Researcher: What surface of the target does the binder cover?

Modeller: A patch of helices and adjoining loops on a Rap1a/Tai family immunity protein from Alcaligenaceae, mixing greasy and polar side chains. The binder is a nanobody. All structures and binding effects here are computational predictions, with nothing measured.

Researcher: Here is the target: MFKKRMMSAAAFAAVMATSYSARADDFSSGNYWLPVCQSTVAAQNMLCLAYVRGVWDGITLHEELSKTAPYFCVPKNVTVGQLKDVFLKYLVDTPRNRHLSGDVLVMTSLMQAFPCKQGGSK

And the starting nanobody: QVQLQESGGGLVQPGGSLRLSCAASGFTSSIVQMRWYRQAPGEEREFVAFIITLNGFTNYADSVKGRFTISRDNGKNTLYLQMNSLKPEDTAVYFCVALLYFRPSSWGQGTQVTVSS

Folding the sequences together gives this model.
Amino acid sequence: MFKKRMMSAAAFAAVMATSYSARADDFSSGNYWLPVCQSTVAAQNMLCLAYVRGVWDGITLHEELSKTAPYFCVPKNVTVGQLKDVFLKYLVDTPRNRHLSGDVLVMTSLMQAFPCKQGGSK
Amino acid sequence: QVQLQESGGGLVQPGGSLRLSCAASGFTSSIVQMRWYRQAPGEEREFVAFIITLNGFTNYADSVKGRFTISRDNGKNTLYLQMNSLKPEDTAVYFCVALLYFRPSSWGQGTQVTVSS
């Protein structure tokens, strides 16, 4: 009885320790993000939303600082949930590219879904 | 660092055709999108067309849709603009642009297209 409880506590601690040692490349590809963004588990769904928002903010900041032409033009009424849905659909539809970095895949999906049509906007 | 060199501009009659080329060199693997812009004298620069390098997705300004075709030769890093049914309103300097992964955009120096009767 006492020996089994001590073994369970040690196994629990070991599992917790290994959970904290995720490698950086575990977050880098479409192969990682596909199941995360498809998940019905609230924590994983929030992780996907935060990732897409973070990539979008980084691109937007880069556009402001470097005076690059905008990569895409997201309308004001588009929600982060819609941005996630765009990214997820691209991952589902394009298995050949899932090995590429998640930020490239977010950028590509947004460039395709939200083209900048500034031909009449003088 | 990406360098762009346009060619193929010139004088053409209304209804005629031209094919513009843009040769890209340098760190071309960082290019995520390529575009054509144009600028007529006294006017702001106008979007014409783009292509996404990863998947070949294209988009056009409404004013050129159905008349112009953007394409890319991935093996030679050359962007093309096939311009058909040219109109006097298409007269402008045409610029090739490369949008780079988290780097400033690269611009060509432009090529003149003149459509006159």

Numbering runs sequentially along each chain, without an antibody scheme. What does S105N do in the binder's CDR3?

Modeller: It scores about level with the start. Ser105 hydrogen-bonds to target Thr68 and the Ala69 backbone. Asn keeps the first bond and rests against Thr68 but loses the second, apparently an even trade.

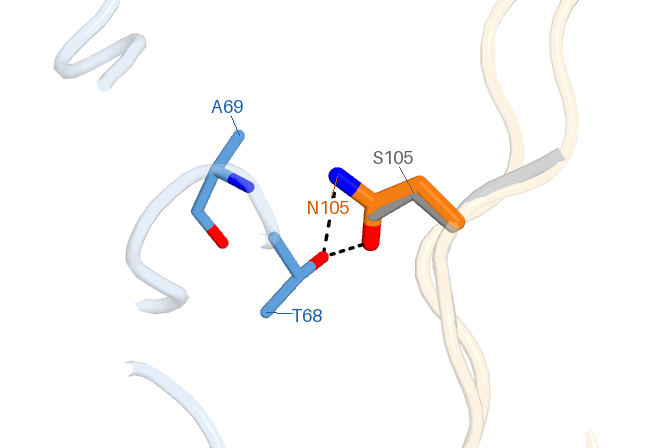
S105N near Thr68 and Ala69, with the old side chain gray, the new one orange and target residues blue. Here and below, any dashes link polar atoms that lie close in one sampled model; the discussion ignores those that don't recur across predictions.

Researcher: What about I52Q+L54H+Y101K+F102L?

Modeller: It is a far poorer predicted binder, with no reliable placement. In CDR2, Ile52 and Leu54 normally cover target Met111 and Leu100 respectively, while CDR3's two aromatics share target Met107. Putting polar groups on this greasy surface may hurt, but no single edit can be blamed.

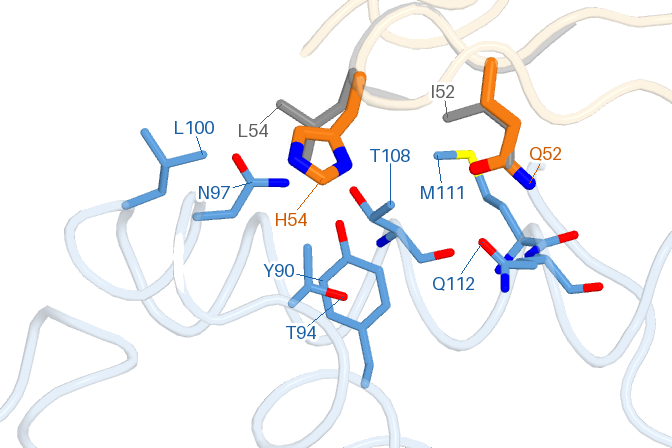
L54H and I52Q laid onto the earlier pose, near target Leu100, Thr108 and Met111.

Researcher: And S105A?

Modeller: It is predicted to bind more tightly and becomes the incumbent. Ala gives up the hydroxyl and bonds to target Thr68 through its backbone, while binder Pro104 gains contact with target Ser66. The loop may settle better without a polar side chain here.

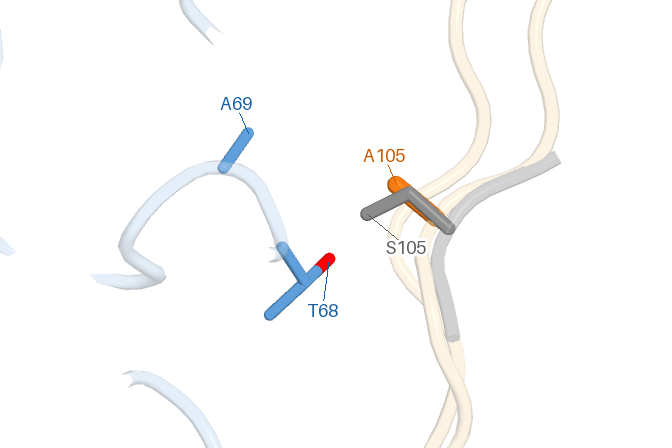
S105A beside target Thr68 and Ala69.

Researcher: With Ala105 in place, what does I52T do?

Modeller: The predicted effect is strongly negative, and the docking becomes uncertain. Ile52 lies against target Met111 and Gln112. Thr offers less nonpolar surface, which may matter with these particular neighbours, though no dependable new contacts show why.

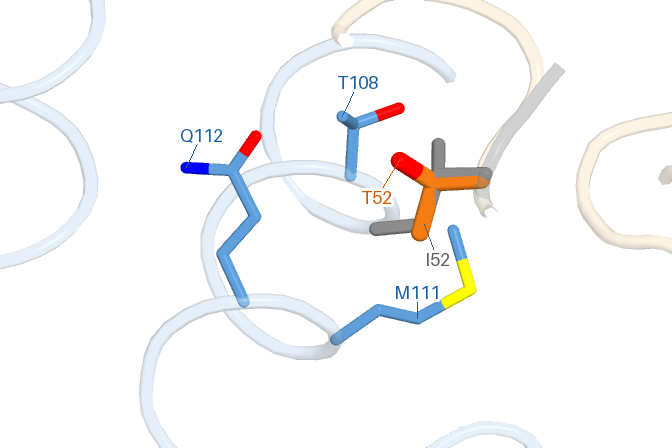
I52T near target Thr108, Met111 and Gln112.

Researcher: How does F57L+N59K+Y101P+A105P fare?

Modeller: It scores far below the incumbent and finds no convincing pose. Binder Phe57 and Asn59 ordinarily touch target Gln112 and Pro115. Pro101 cannot supply Tyr's hydrogen bond to target Asp103, and two prolines could distort CDR3.

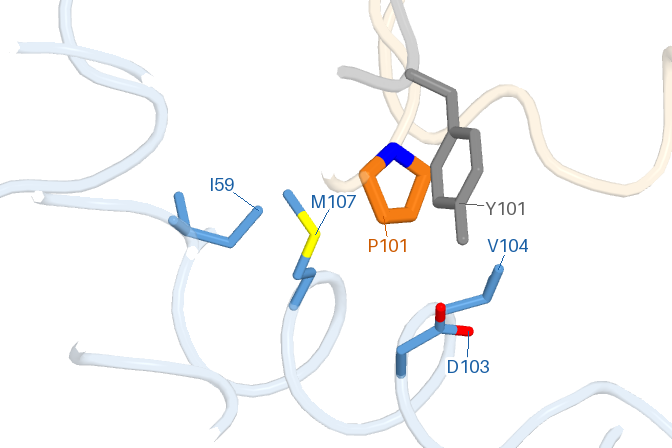
Y101P near target Asp103, Val104 and Met107.

Researcher: And V32I+L54S+L99F+F102I?

Modeller: It is predicted to bind much more weakly, with its position unresolved. CDR1's Val32 nestles among target Tyr71, Met107 and Met111, and binder Leu99 also meets Tyr71. Enlarging both might crowd that area, while Ser54 offers little to cover target Leu100.

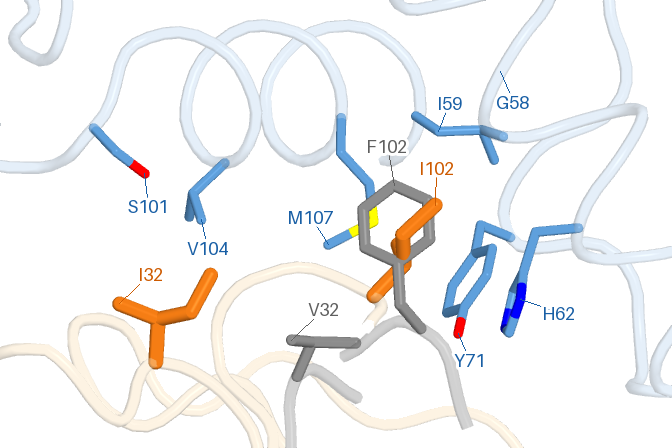
F102I and V32I near target Ile59, His62, Tyr71 and Met107.

Researcher: What happens with A105G?

Modeller: Predicted binding is essentially unchanged, so Ala stays. Gly makes the same backbone bond to target Thr68, suggesting the methyl group adds little.

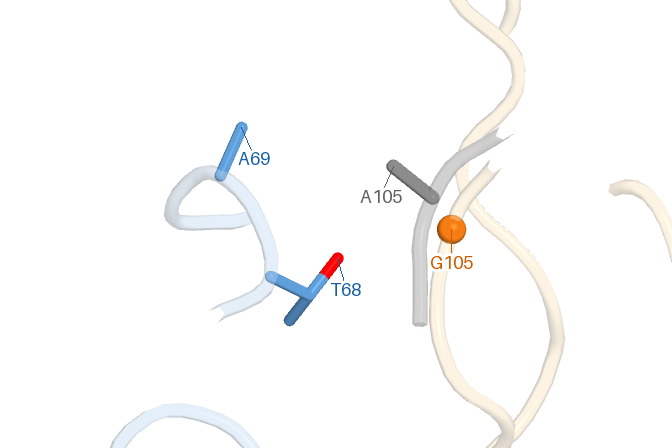
A105G beside target Thr68 and Ala69.

Researcher: What about L54I+F57Y+N59K+Y101W?

Modeller: It is a much poorer predicted binder, without a trustworthy pose. Three edits keep their chemical class, but shape may matter: Ile branches earlier than the Leu lying on target Leu100 and Thr108, and Trp lacks Tyr's hydroxyl for target Asp103. Lys59 also adds charge near target Pro115.

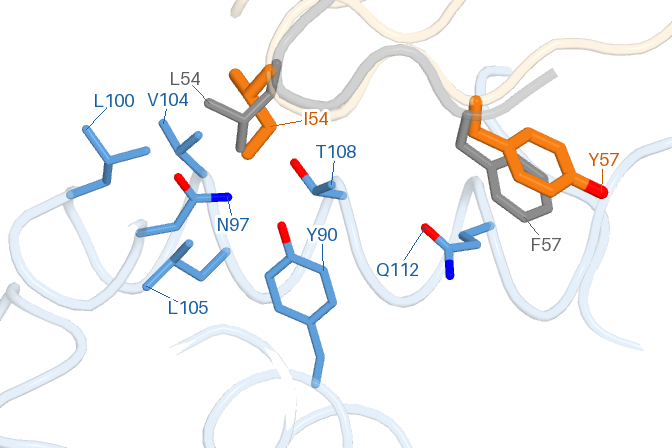
L54I and F57Y near target Leu100, Thr108 and Gln112.

Researcher: And Q33G+R35K+L99F+F102V?

Modeller: The predicted effect is heavily negative, leaving no credible complex. Gly removes the side chain touching target Met111, and Lys may not reproduce Arg's bond to the target's Pro70 backbone. The CDR3 edits also reshape residues that meet target Tyr71 and Ile59, so the cause stays open.

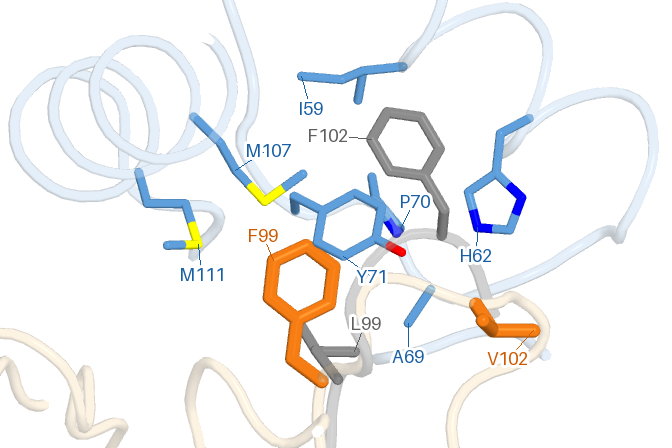
F102V and L99F laid onto the earlier pose, near target Ile59, His62 and Tyr71.

Researcher: What does L100I do alone?

Modeller: It scores far below the incumbent. The binder adopts a different pose, and position 100 loses its backbone bond to target Tyr71 with nothing stable in return. A backbone contact doesn't explain why Ile fares so badly; the effect may be on loop shape.

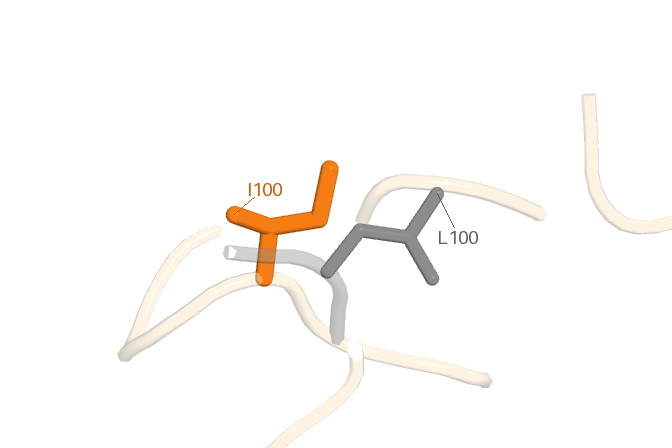
L100I with the old binder laid onto the new pose, and no target residue near enough to draw.

Researcher: How about I31V+F50Q+N55D+F102L?

Modeller: It is a better predicted binder, and all four edits carry forward. Binder Asn55 bonds only to target Gln112; Asp adds hydrogen bonds to target Tyr90 and Asn97 and a salt bridge with Arg96. Binder Leu102 keeps target Ile59, His62 and the Tyr71 bond, giving up Met107, which binder Tyr101 now touches. Gln50 only grazes the target, and Val31 makes no lasting contact. Asp55 is a plausible contributor, but isn't isolated.

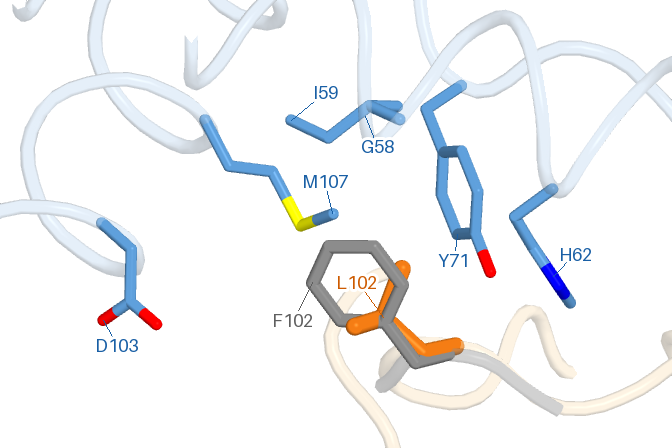
F102L near target Ile59, His62, Tyr71 and Met107.

Researcher: And T53A on that background?

Modeller: The predicted effect is neutral, so Thr stays. Neither side chain engages the target consistently, and binder Leu102 slips off target Ile59 without evident cost.

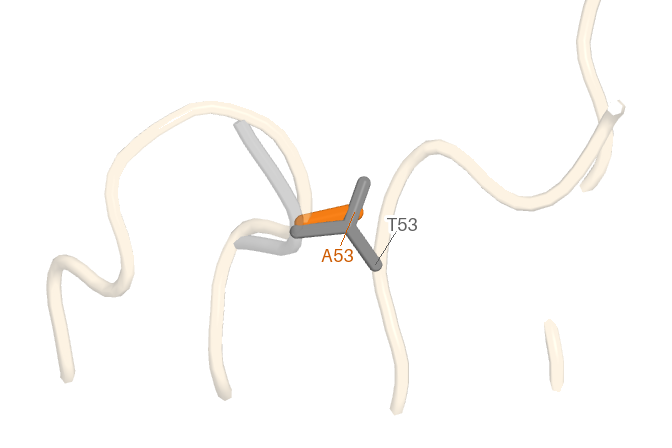
T53A, with no target residue near enough to draw.

Researcher: What about I52T+G56D+N59F+L100V?

Modeller: It is predicted to bind more tightly and takes over as incumbent. Thr52 still touches target Met111 and Gln112 and now hydrogen-bonds to Gln112, as binder Asp55 releases it. Phe59 rests on target Pro115, a suitable partner for an aromatic ring. Val100 keeps the backbone bond to target Tyr71, and Asp56 has no regular partner. Since I52T alone scores so poorly earlier, its effect seems to depend on the surrounding sequence.

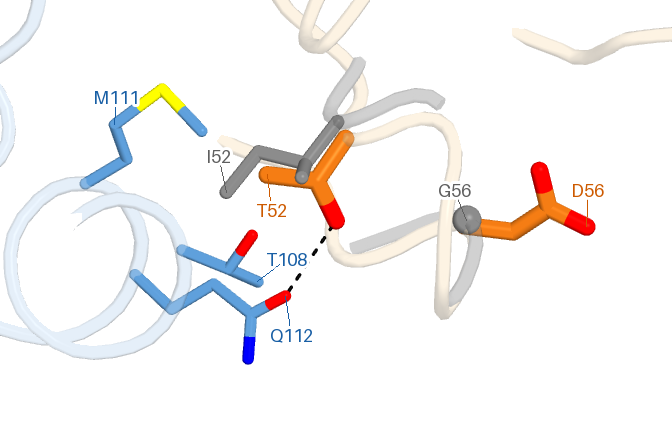
I52T and G56D near target Thr108, Met111 and Gln112.

Researcher: And D55N+F59N+V100L+A105D?

Modeller: It scores far below the incumbent. Uncharged Asn55 loses the salt bridge to target Arg96 and the bonds to Tyr90 and Asn97, and binder Thr52 lets go of target Gln112. Asn59 and Leu100 keep their partners, and Asp105 bonds to target Thr68 and Ala69. That points toward position 55, without proving it.

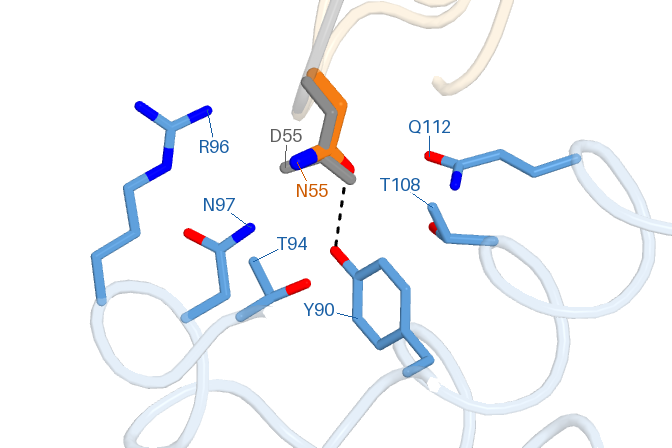
D55N near target Tyr90, Arg96, Asn97 and Gln112.

Researcher: How does V32I+R35I+T52M+Y101M do?

Modeller: It is predicted to bind far more weakly, and cannot be placed reliably. Three edits remove side chains that hydrogen-bond to the target: Arg35 to the Pro70 and Gly119 backbones, Thr52 to Gln112, and Tyr101 to Asp103. Greasy replacements probably leave those partners unsatisfied.

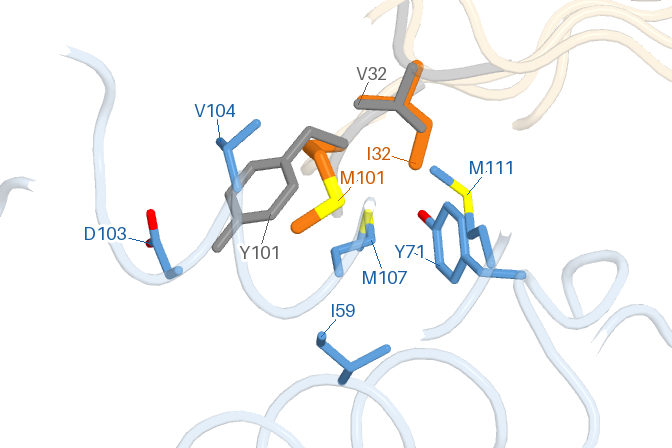
Y101M and V32I laid onto the earlier pose, near target Tyr71, Asp103 and Met107.

Researcher: And L54K+D55Q+L99F+R103H?

Modeller: It is a far poorer predicted binder, with no settled pose. Lys54 puts charge by target Leu100, and Gln55 cannot form the salt bridge with target Arg96; either could hurt. The changes to binder Leu99 and to Arg103, whose backbone bonds to target His62, cannot be judged separately.

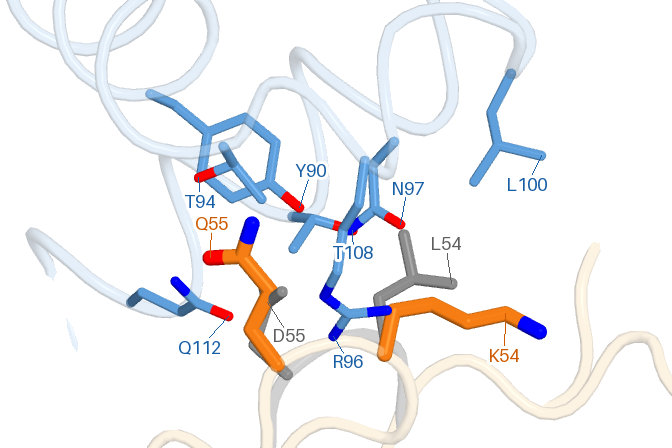
D55Q and L54K laid onto the earlier pose, near target Tyr90, Arg96 and Leu100.

Researcher: What about V32A?

Modeller: The predicted effect is negative. Ala keeps target Met111 but no longer reaches Tyr71 or Met107, and binder Tyr101 loses target Asp103. Val's two methyls seem to fill this hollow and may help position CDR3.

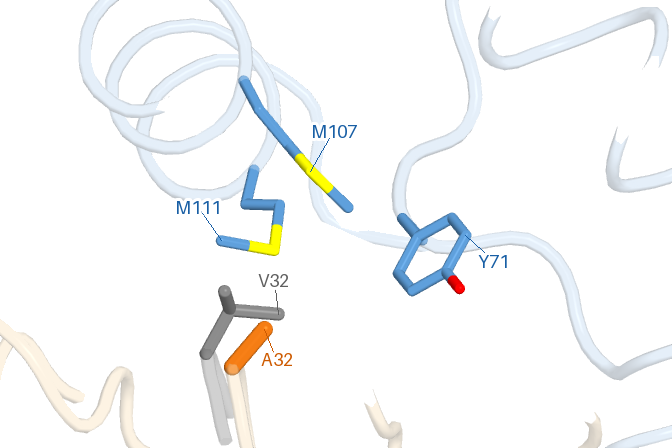
V32A among target Tyr71, Met107 and Met111.

Researcher: Which design comes out best overall?

Modeller: The one combining S105A, I31V+F50Q+N55D+F102L and I52T+G56D+N59F+L100V. It scores far above the start, with a confidently modelled interface.

Its sequence is: QVQLQESGGGLVQPGGSLRLSCAASGFTSSVVQMRWYRQAPGEEREFVAQITTLDDFTFYADSVKGRFTISRDNGKNTLYLQMNSLKPEDTAVYFCVALVYLRPASWGQGTQVTVSS

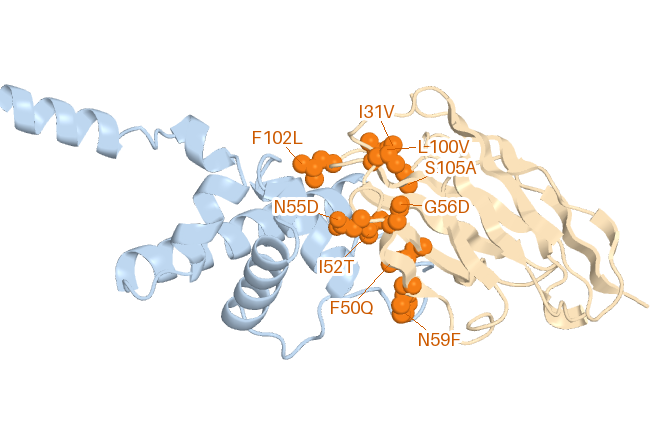
The final complex, with the target pale blue, the binder pale orange and side chains differing from the start as orange spheres.

Researcher: So what does this target want from a binder?

Modeller: The predictions favor close-fitting nonpolar side chains: binder Val32 among target Tyr71, Met107 and Met111, Leu99 on Tyr71, Leu54 on Leu100 and Thr108, Leu102 on Ile59 and His62, and Phe59 on Pro115. Around these they favor matched polar groups: binder Asp55 with target Arg96, Tyr90 and Asn97, Tyr101 with Asp103, Arg35 with the loop backbones, and, in this background, Thr52 with Gln112. CDR3 also holds target His62, Thr68 and Tyr71 through its backbone, with Ala or Gly suiting position 105.

They argue against shrinking binder Val32 or putting Ile at 100. Designs that replace binder Leu54 or Tyr101, put Phe at 99 or remove Asp55's charge also score far lower, though always alongside other edits, so those warnings are less certain.